A two-helix minibinder against a Pseudonocardia CBS domain protein

A tryptophan on a surface loop was the most distinctive residue of this site on a CBS domain-containing protein from Pseudonocardia. Its indole offered a broad nonpolar face and a hydrogen-bond donor, with charged side chains nearby. The binder had 65 residues. All structures and binding outcomes described here were computed, and none was measured.

Target sequence: MVAHVPRTADRVRSEFTRVGEADRPAREQSGRRPRSPGPRHREEELMNIADVLDAKGRTVHSVVPWATVAEAVERLEKHRVGALLVSDGDGRINGIVSERDVIRELARRGTRLLAANVEDIMTRNVSTASSTESLTHAMALMTRGRYRHLPVVDRGQLVGLVSIGDLVQHRVREMELQTGVLRDAYLAAR

Starting binder sequence: PEITPDMSPEEVAAARRLQPRIDDAARKVREARARIRRDGGSPEAEAELARLKEEHRRLEEEAEQ

The two are predicted to dock like this:
């Protein structure tokens, strides 16, 4: 799937504004009622990637493939992020460059690294996920591919970038909520 | 150019005016790279690519000032 990458990193994604179309409730149909919550009815309440993006923000910082590593390091620090999307503005995700990539290649190349192009060190073959996917599925995908960052694409458009740390933090919160619900259900059934 | 919450309206407007020039420079680099991949490089093609990359970089530096 090819995703459109907004120019200038974060402020010109007109189709994916932060007004959150995915967050608006559907108009309730006449005659339908939501199911009452029961002790084991939690699948509809599990967090998805959209919930993570709502909490962390949807801005995705990027660089062109021919940017130098020095420029990428400056952007990583300026925006206080662990990774940048690599895209040449043709609507494609060329890769991801991370602090880990920089550190690994610095060990190999020394200071010559700073003049190299980002595309020479970036991670290629980047998997993506939709914002509606569960945290568990996203974490499994990242573990399988050994990715620490996952671009989020809805309907062919980039809507965010999440790290494994983002997902872990929110998955732990999700599990804590599930445990509390199970405890309450157990106590009520006594 | 990156727009931050602490920029004035004049700074935002300046960044928006510069962005088409940055986009155009990026497009020229992209096209030159595609031509080399498709047709093979030559010393002249590589020199032109280097010039286009430098022009794109210069415009991005201007946007940061």
């Amino acid at each position: 799937m090819v995703a459109h990458v907004p120019r200038t990193a974060d402020r010109v994604r007109s189709e994916f504004t932060r007004v959150g179309e995915a967050d608006r409730p559907a108009r309730e149909q006449s005659g339908r009622r939501p199911r009452s919550p029961g002790p084991r009815h939690r699948e509809e309440e599990l967090m998805n990637i959209a919930d993570v993006l709502d909490a962390k923000g949807r801005t995705v910082h990027s660089v062109v493939p021919w940017a130098t590593v020095a420029e990428a390091v400056e952007r990583l620090e300026k925006h206080r992020v662990g990774a940048l999307l690599v895209s040449d503005g043709d609507g494609r995700i060329n890769g991801i460059v991370s602090e880990r990539d920089v550190i690994r290649e610095l060990a190999r190349r020394g200071t010559r690294l700073l003049a190299a192009n980002v595309e020479d060190i970036m991670t290629r073959n980047v998997s993506t996920a939709s914002s509606t996917e569960s945290l568990t599925h996203a974490m499994a995908l990242m573990t399988r591919g050994r990715y620490r960052h996952l671009p989020v694409v809805d309907r062919g458009q980039l809507v965010g970038l999440v790290s494994i740390g983002d997902l872990v933090q929110h998955r732990v919160r999700e599990m804590e909520l599930q445990t509390g619900v199970l405890r309450d259900a157990y106590l009520a059934a006594r | 150019p990156e727009i931050t919450p602490d920029m004035s309206p004049e700074e935002v407007a300046a960044a928006r005016r510069l962005q088409p020039r940055i986009d155009d420079a990026a497009r020229k680099v992209r096209e030159a790279r595609a031509r080399i991949r498709r047709d093979g490089g030559s010393p002249e093609a590589e020199a032109e690519l280097a010039r286009l990359k430098e022009e794109h970089r210069r415009l991005e530096e201007e946007a940061e000032q």

Initially, the target's Trp66 lay against Ala26, Val29 and Arg33 of the binder's first helix and Lys53 and His56 of its second. Each step made replacements in the template, meaning the best design so far, and was compared with it.

For G41P/E46D, the predicted call was better binding. Neither binder position, 41 in the loop between the helices or 46 in the second helix, touched the target steadily before or after, and a salt bridge from binder Glu60 to target Arg75 disappeared. The contacts did not explain the gain. This variant became the template.

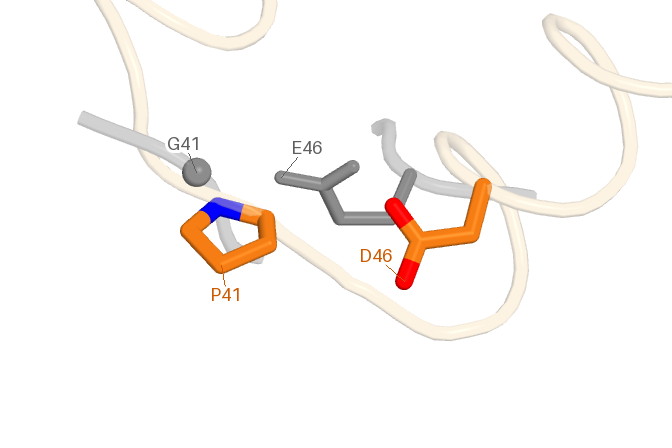
G41P/E46D, with no target residue near enough to draw; close-ups show old side chains in gray, new ones in orange and target residues in blue. Each close-up shows one of several predicted models, with close polar atoms joined by dashes; a bond that most other predictions lack is treated as absent in the text.

According to the prediction, the H56S variant bound far better than the template. Histidine, in the second helix, had rested against target Val64, whereas serine both contacted Trp66 and hydrogen-bonded to it. The binder shifted, bringing its Glu2 against target Thr59 and its Arg30 into a salt bridge with Asp90, while Arg30 and Arg33 left Trp66. The small hydroxyl side chain probably suited a space where a ring fitted poorly. Ser56 was carried forward.

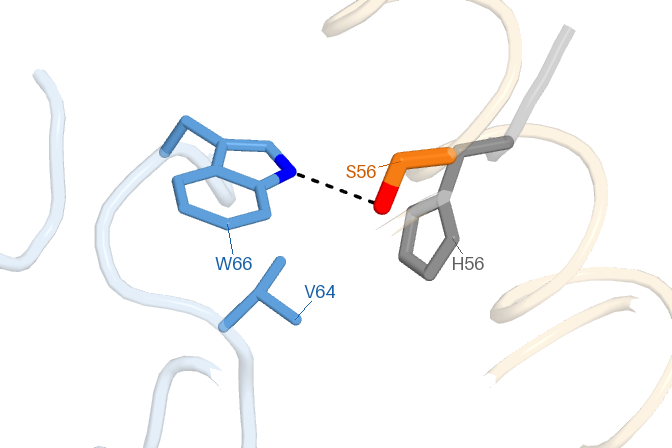
H56S beside target Val64 and Trp66.

Computed affinity following R57Y/E64Y turned out much lower, and the binder could no longer be placed reliably. In its second helix, Arg57 had lain against target Trp66 and Ala67 and paired with Glu71. Glu64 had formed salt bridges with Arg75 and Lys78 and hydrogen-bonded to His79. Neutral tyrosines could not reproduce either charge pairing, although the loss could not be assigned to one position. Both were discarded.

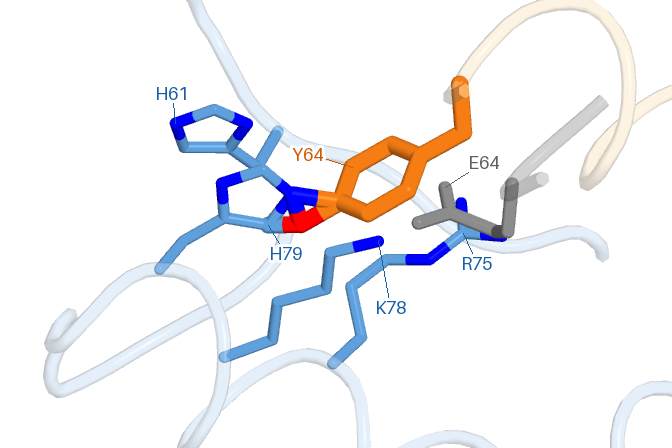
E64Y with target His61, Arg75, Lys78 and His79.

I would call A26N/A63G a predicted winner for binding. Asn26, in the first helix, touched target Trp66 as alanine had, and position 63, in the second, remained without steady contact. Binder Arg57 settled against Glu71, and Arg30 against Asp90, though without its former salt bridge. A slight reseating may have helped, but neither replacement could be credited alone. The pair entered the template.

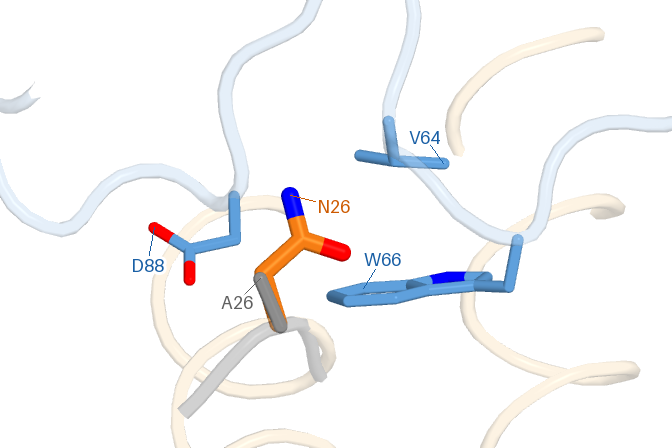
A26N among target Val64, Trp66 and Asp88.

With R33K/E61Q, the modelled verdict was no real difference. Lys33 preserved the first helix's salt bridge to target Glu119, suggesting that either positive group would serve. Gln61 removed a negative charge near target Glu74, but relieving that possible repulsion brought no evident net benefit. The template was retained.

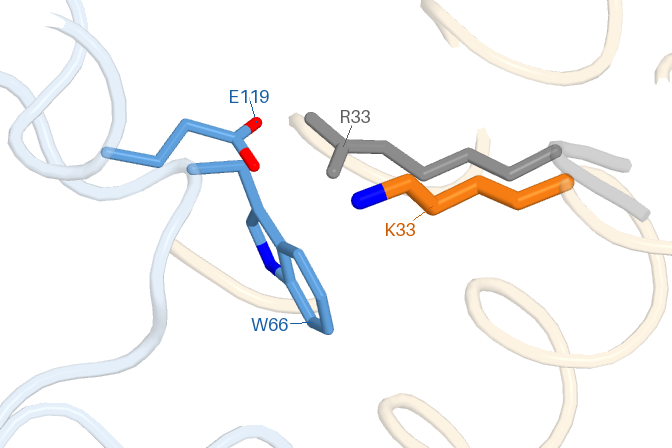
R33K near target Trp66 and Glu119.

The E2T/N26W variant was predicted to bind far more weakly than the template. Near the binder's N terminus, Glu2 had touched target Thr59 and hydrogen-bonded to the Ser62 backbone; threonine only grazed that loop. Trp26 reached Val64 as well as Trp66, but the binder moved and Ser56 lost its hold on Trp66. The added bulk may have displaced that interaction. The variant was set aside.

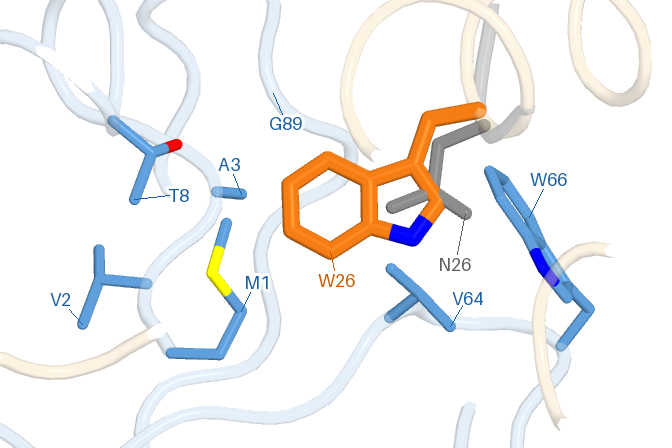
N26W, with the old binder laid onto the new pose, near target residues including Val64, Trp66 and Gly89.

Predicted affinity after S56Y/E64A fell sharply. Tyr56 spread over target Val64, Trp66 and Ala67 and hydrogen-bonded to Glu71, yet serine's bond to Trp66 was gone. As the binder shifted, its Arg57 lost a hydrogen bond to the Trp66 backbone. Ala64 meanwhile gave up the contacts with Arg75, Lys78 and His79. Crowding at 56, the missing charge at 64, or both could have been responsible, and neither replacement was kept.

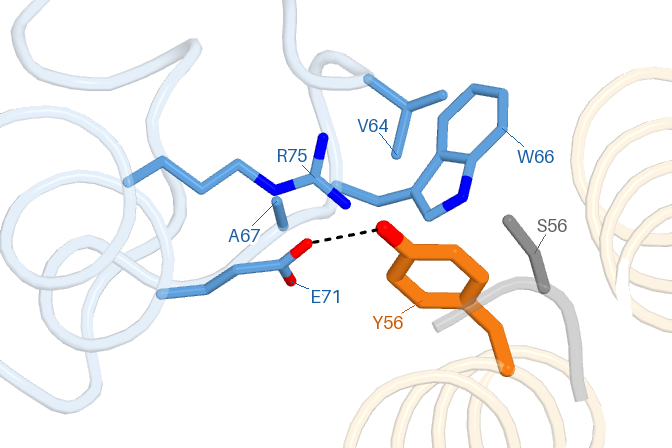
S56Y with target Val64, Trp66, Ala67, Glu71 and Arg75.

I would rate K53Q neutral for predicted binding. Glutamine lay against target Trp66 from the second helix just as lysine had, which suggested that this contact relied on the side chain's carbon stem more than its charge. The template kept Lys53.

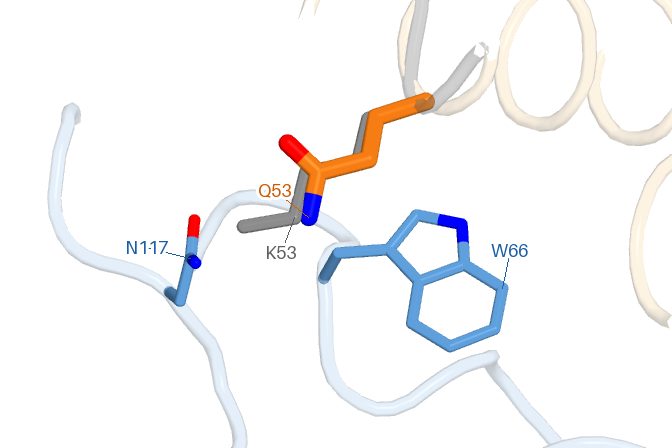
K53Q near target Trp66 and Asn117.

For N26F/R30N, the computed call was far worse binding, with no dependable placement of the binder. Phenylalanine put a large ring where Asn26 had met target Trp66. One helical turn away, Arg30 had hydrogen-bonded to the target's Asp88 backbone and lain against Asp88 and Asp90; asparagine was shorter and lacked the positive charge suited to that acidic loop. Either change could have done the damage, and the template stood.

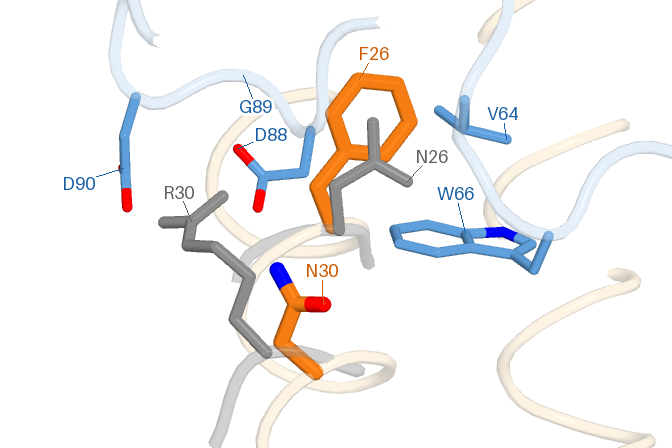
N26F/R30N with target Val64, Trp66, Asp88, Gly89 and Asp90.

According to the model, V29L/R57K bound far worse than the template. No trustworthy arrangement emerged, although both replacements were conservative. Binder Val29 had rested on target Trp66, where leucine would need more room. Arg57 had bonded to the Trp66 backbone while touching Ala67 and Glu71, and lysine kept its charge but lacked the flat guanidinium group. Shape may have mattered at either position. Both were dropped.

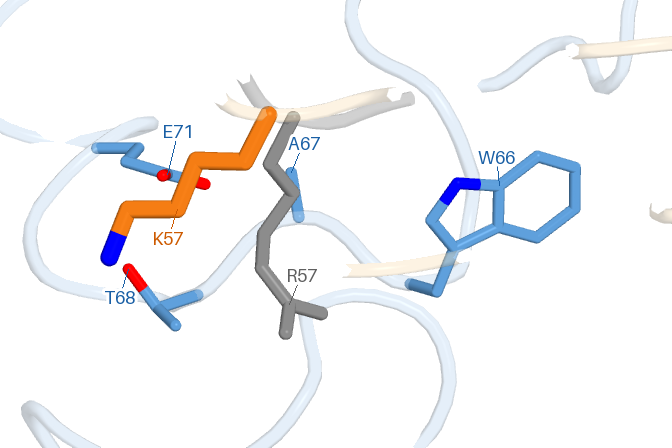
R57K, laid onto the earlier design's pose, with target Trp66, Ala67, Thr68 and Glu71.

Expected affinity following E60H/E64P came out lower. Binder Glu60, which in the template formed a salt bridge and a backbone hydrogen bond with target Arg75, gave way to a histidine lying against Val64. Pro64 made no steady contact and may also have disturbed the helix end. Binder Glu2 picked up a salt bridge to Arg75, apparently too little compensation for the missing acids. The template was unchanged.

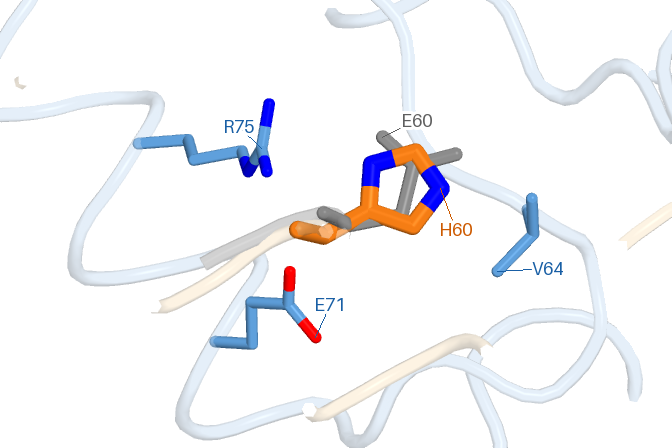
E60H with target Val64, Glu71 and Arg75.

I would call E2A/E64D neutral for modelled binding. Ala2 only brushed the target loop from Thr59 to His61, so the Glu2 contacts appeared dispensable. Asp64 kept the salt bridges to Arg75 and Lys78 and the hydrogen bond to His79, suggesting that a carboxylate mattered more here than side-chain length. The variant was not adopted.

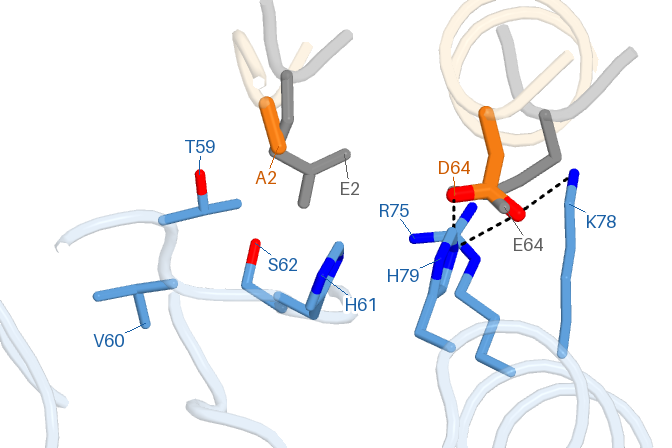
E2A/E64D with target Thr59 through Ser62, Arg75, Lys78 and His79.

For E62L, the predicted call was no appreciable difference. Neither residue at this second-helix position engaged the target steadily. The salt bridge between binder Glu60 and target Arg75 lapsed without evident cost, and the template stayed.

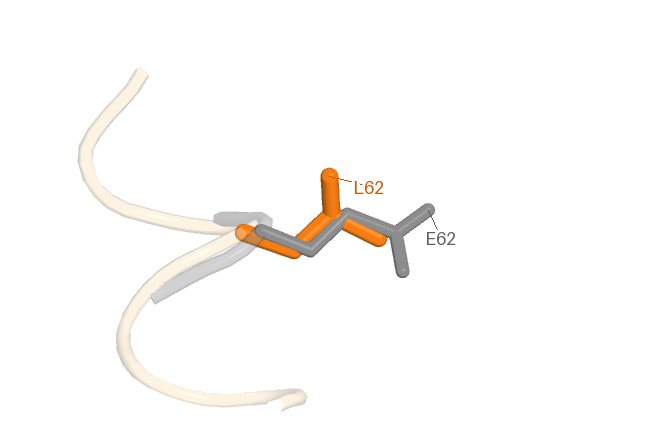
E62L, with the old binder laid onto the new pose and no target residue near enough to draw.

The prediction had N26L/K53R binding much more poorly than the template, with no reliable docked arrangement. Both binder positions had bordered target Trp66. Leucine, like tryptophan and phenylalanine, may have been too bulky at 26, but each was tried alongside another replacement, and here the broader tip of Arg53 could also have interfered. The pair was rejected.

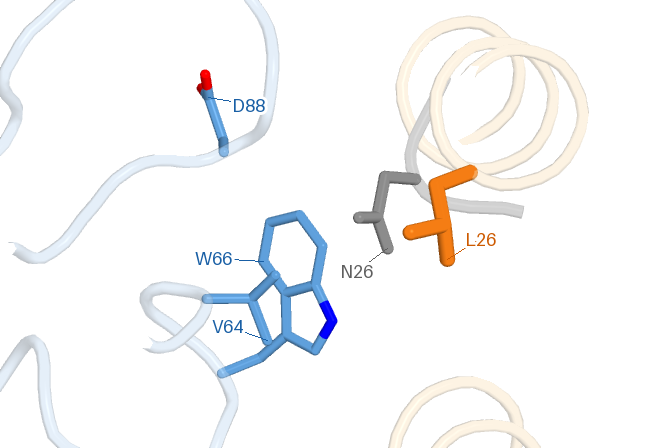
N26L, laid onto the earlier design's pose, with target Val64, Trp66 and Asp88.

Computed affinity following D24E was essentially unchanged. This first-helix position kept its charge and had no steady target contact in either form, so the template was retained.

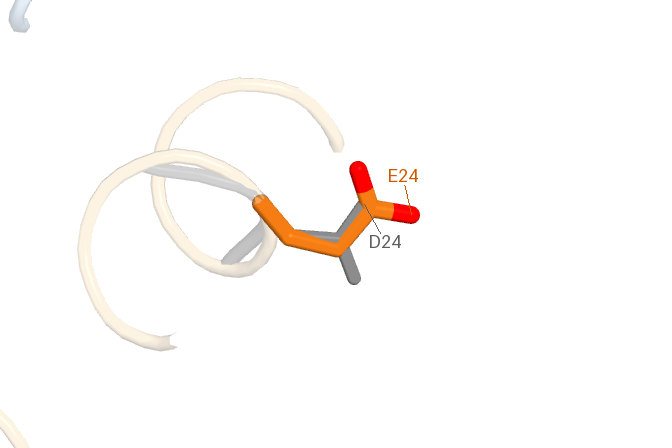
D24E, with no target residue near enough to draw.

The best design overall carried A26N/G41P/E46D/H56S/A63G. It was predicted to bind far better than the starting binder, through a confidently modelled interface.

Final binder sequence: PEITPDMSPEEVAAARRLQPRIDDANRKVREARARIRRDGPSPEADAELARLKEESRRLEEEGEQ

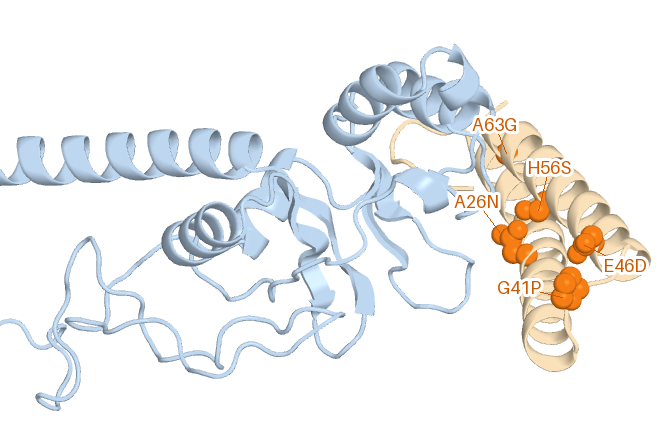
The final complex, with the target in pale blue, the binder in pale orange and side chains that differ from the start as orange spheres.

The predictions favored a close fit around target Trp66. The clearest preference was for a small hydrogen-bonding serine at binder position 56, accompanied by compact Asn26 and Val29 and by lysine or glutamine at 53. Around this core they favored Arg57 against the Trp66 backbone and Glu71, Arg30 at the Asp88 loop, and a positive residue at 33 for Glu119. Target Arg75, Lys78 and His79 were best met by glutamate or aspartate at 64, with Glu60 in a seemingly lesser role. The changes to avoid, all inferred from paired replacements, were added bulk beside Trp66, removal of the arginines at 30 or 57, and loss of the carboxylate at 64.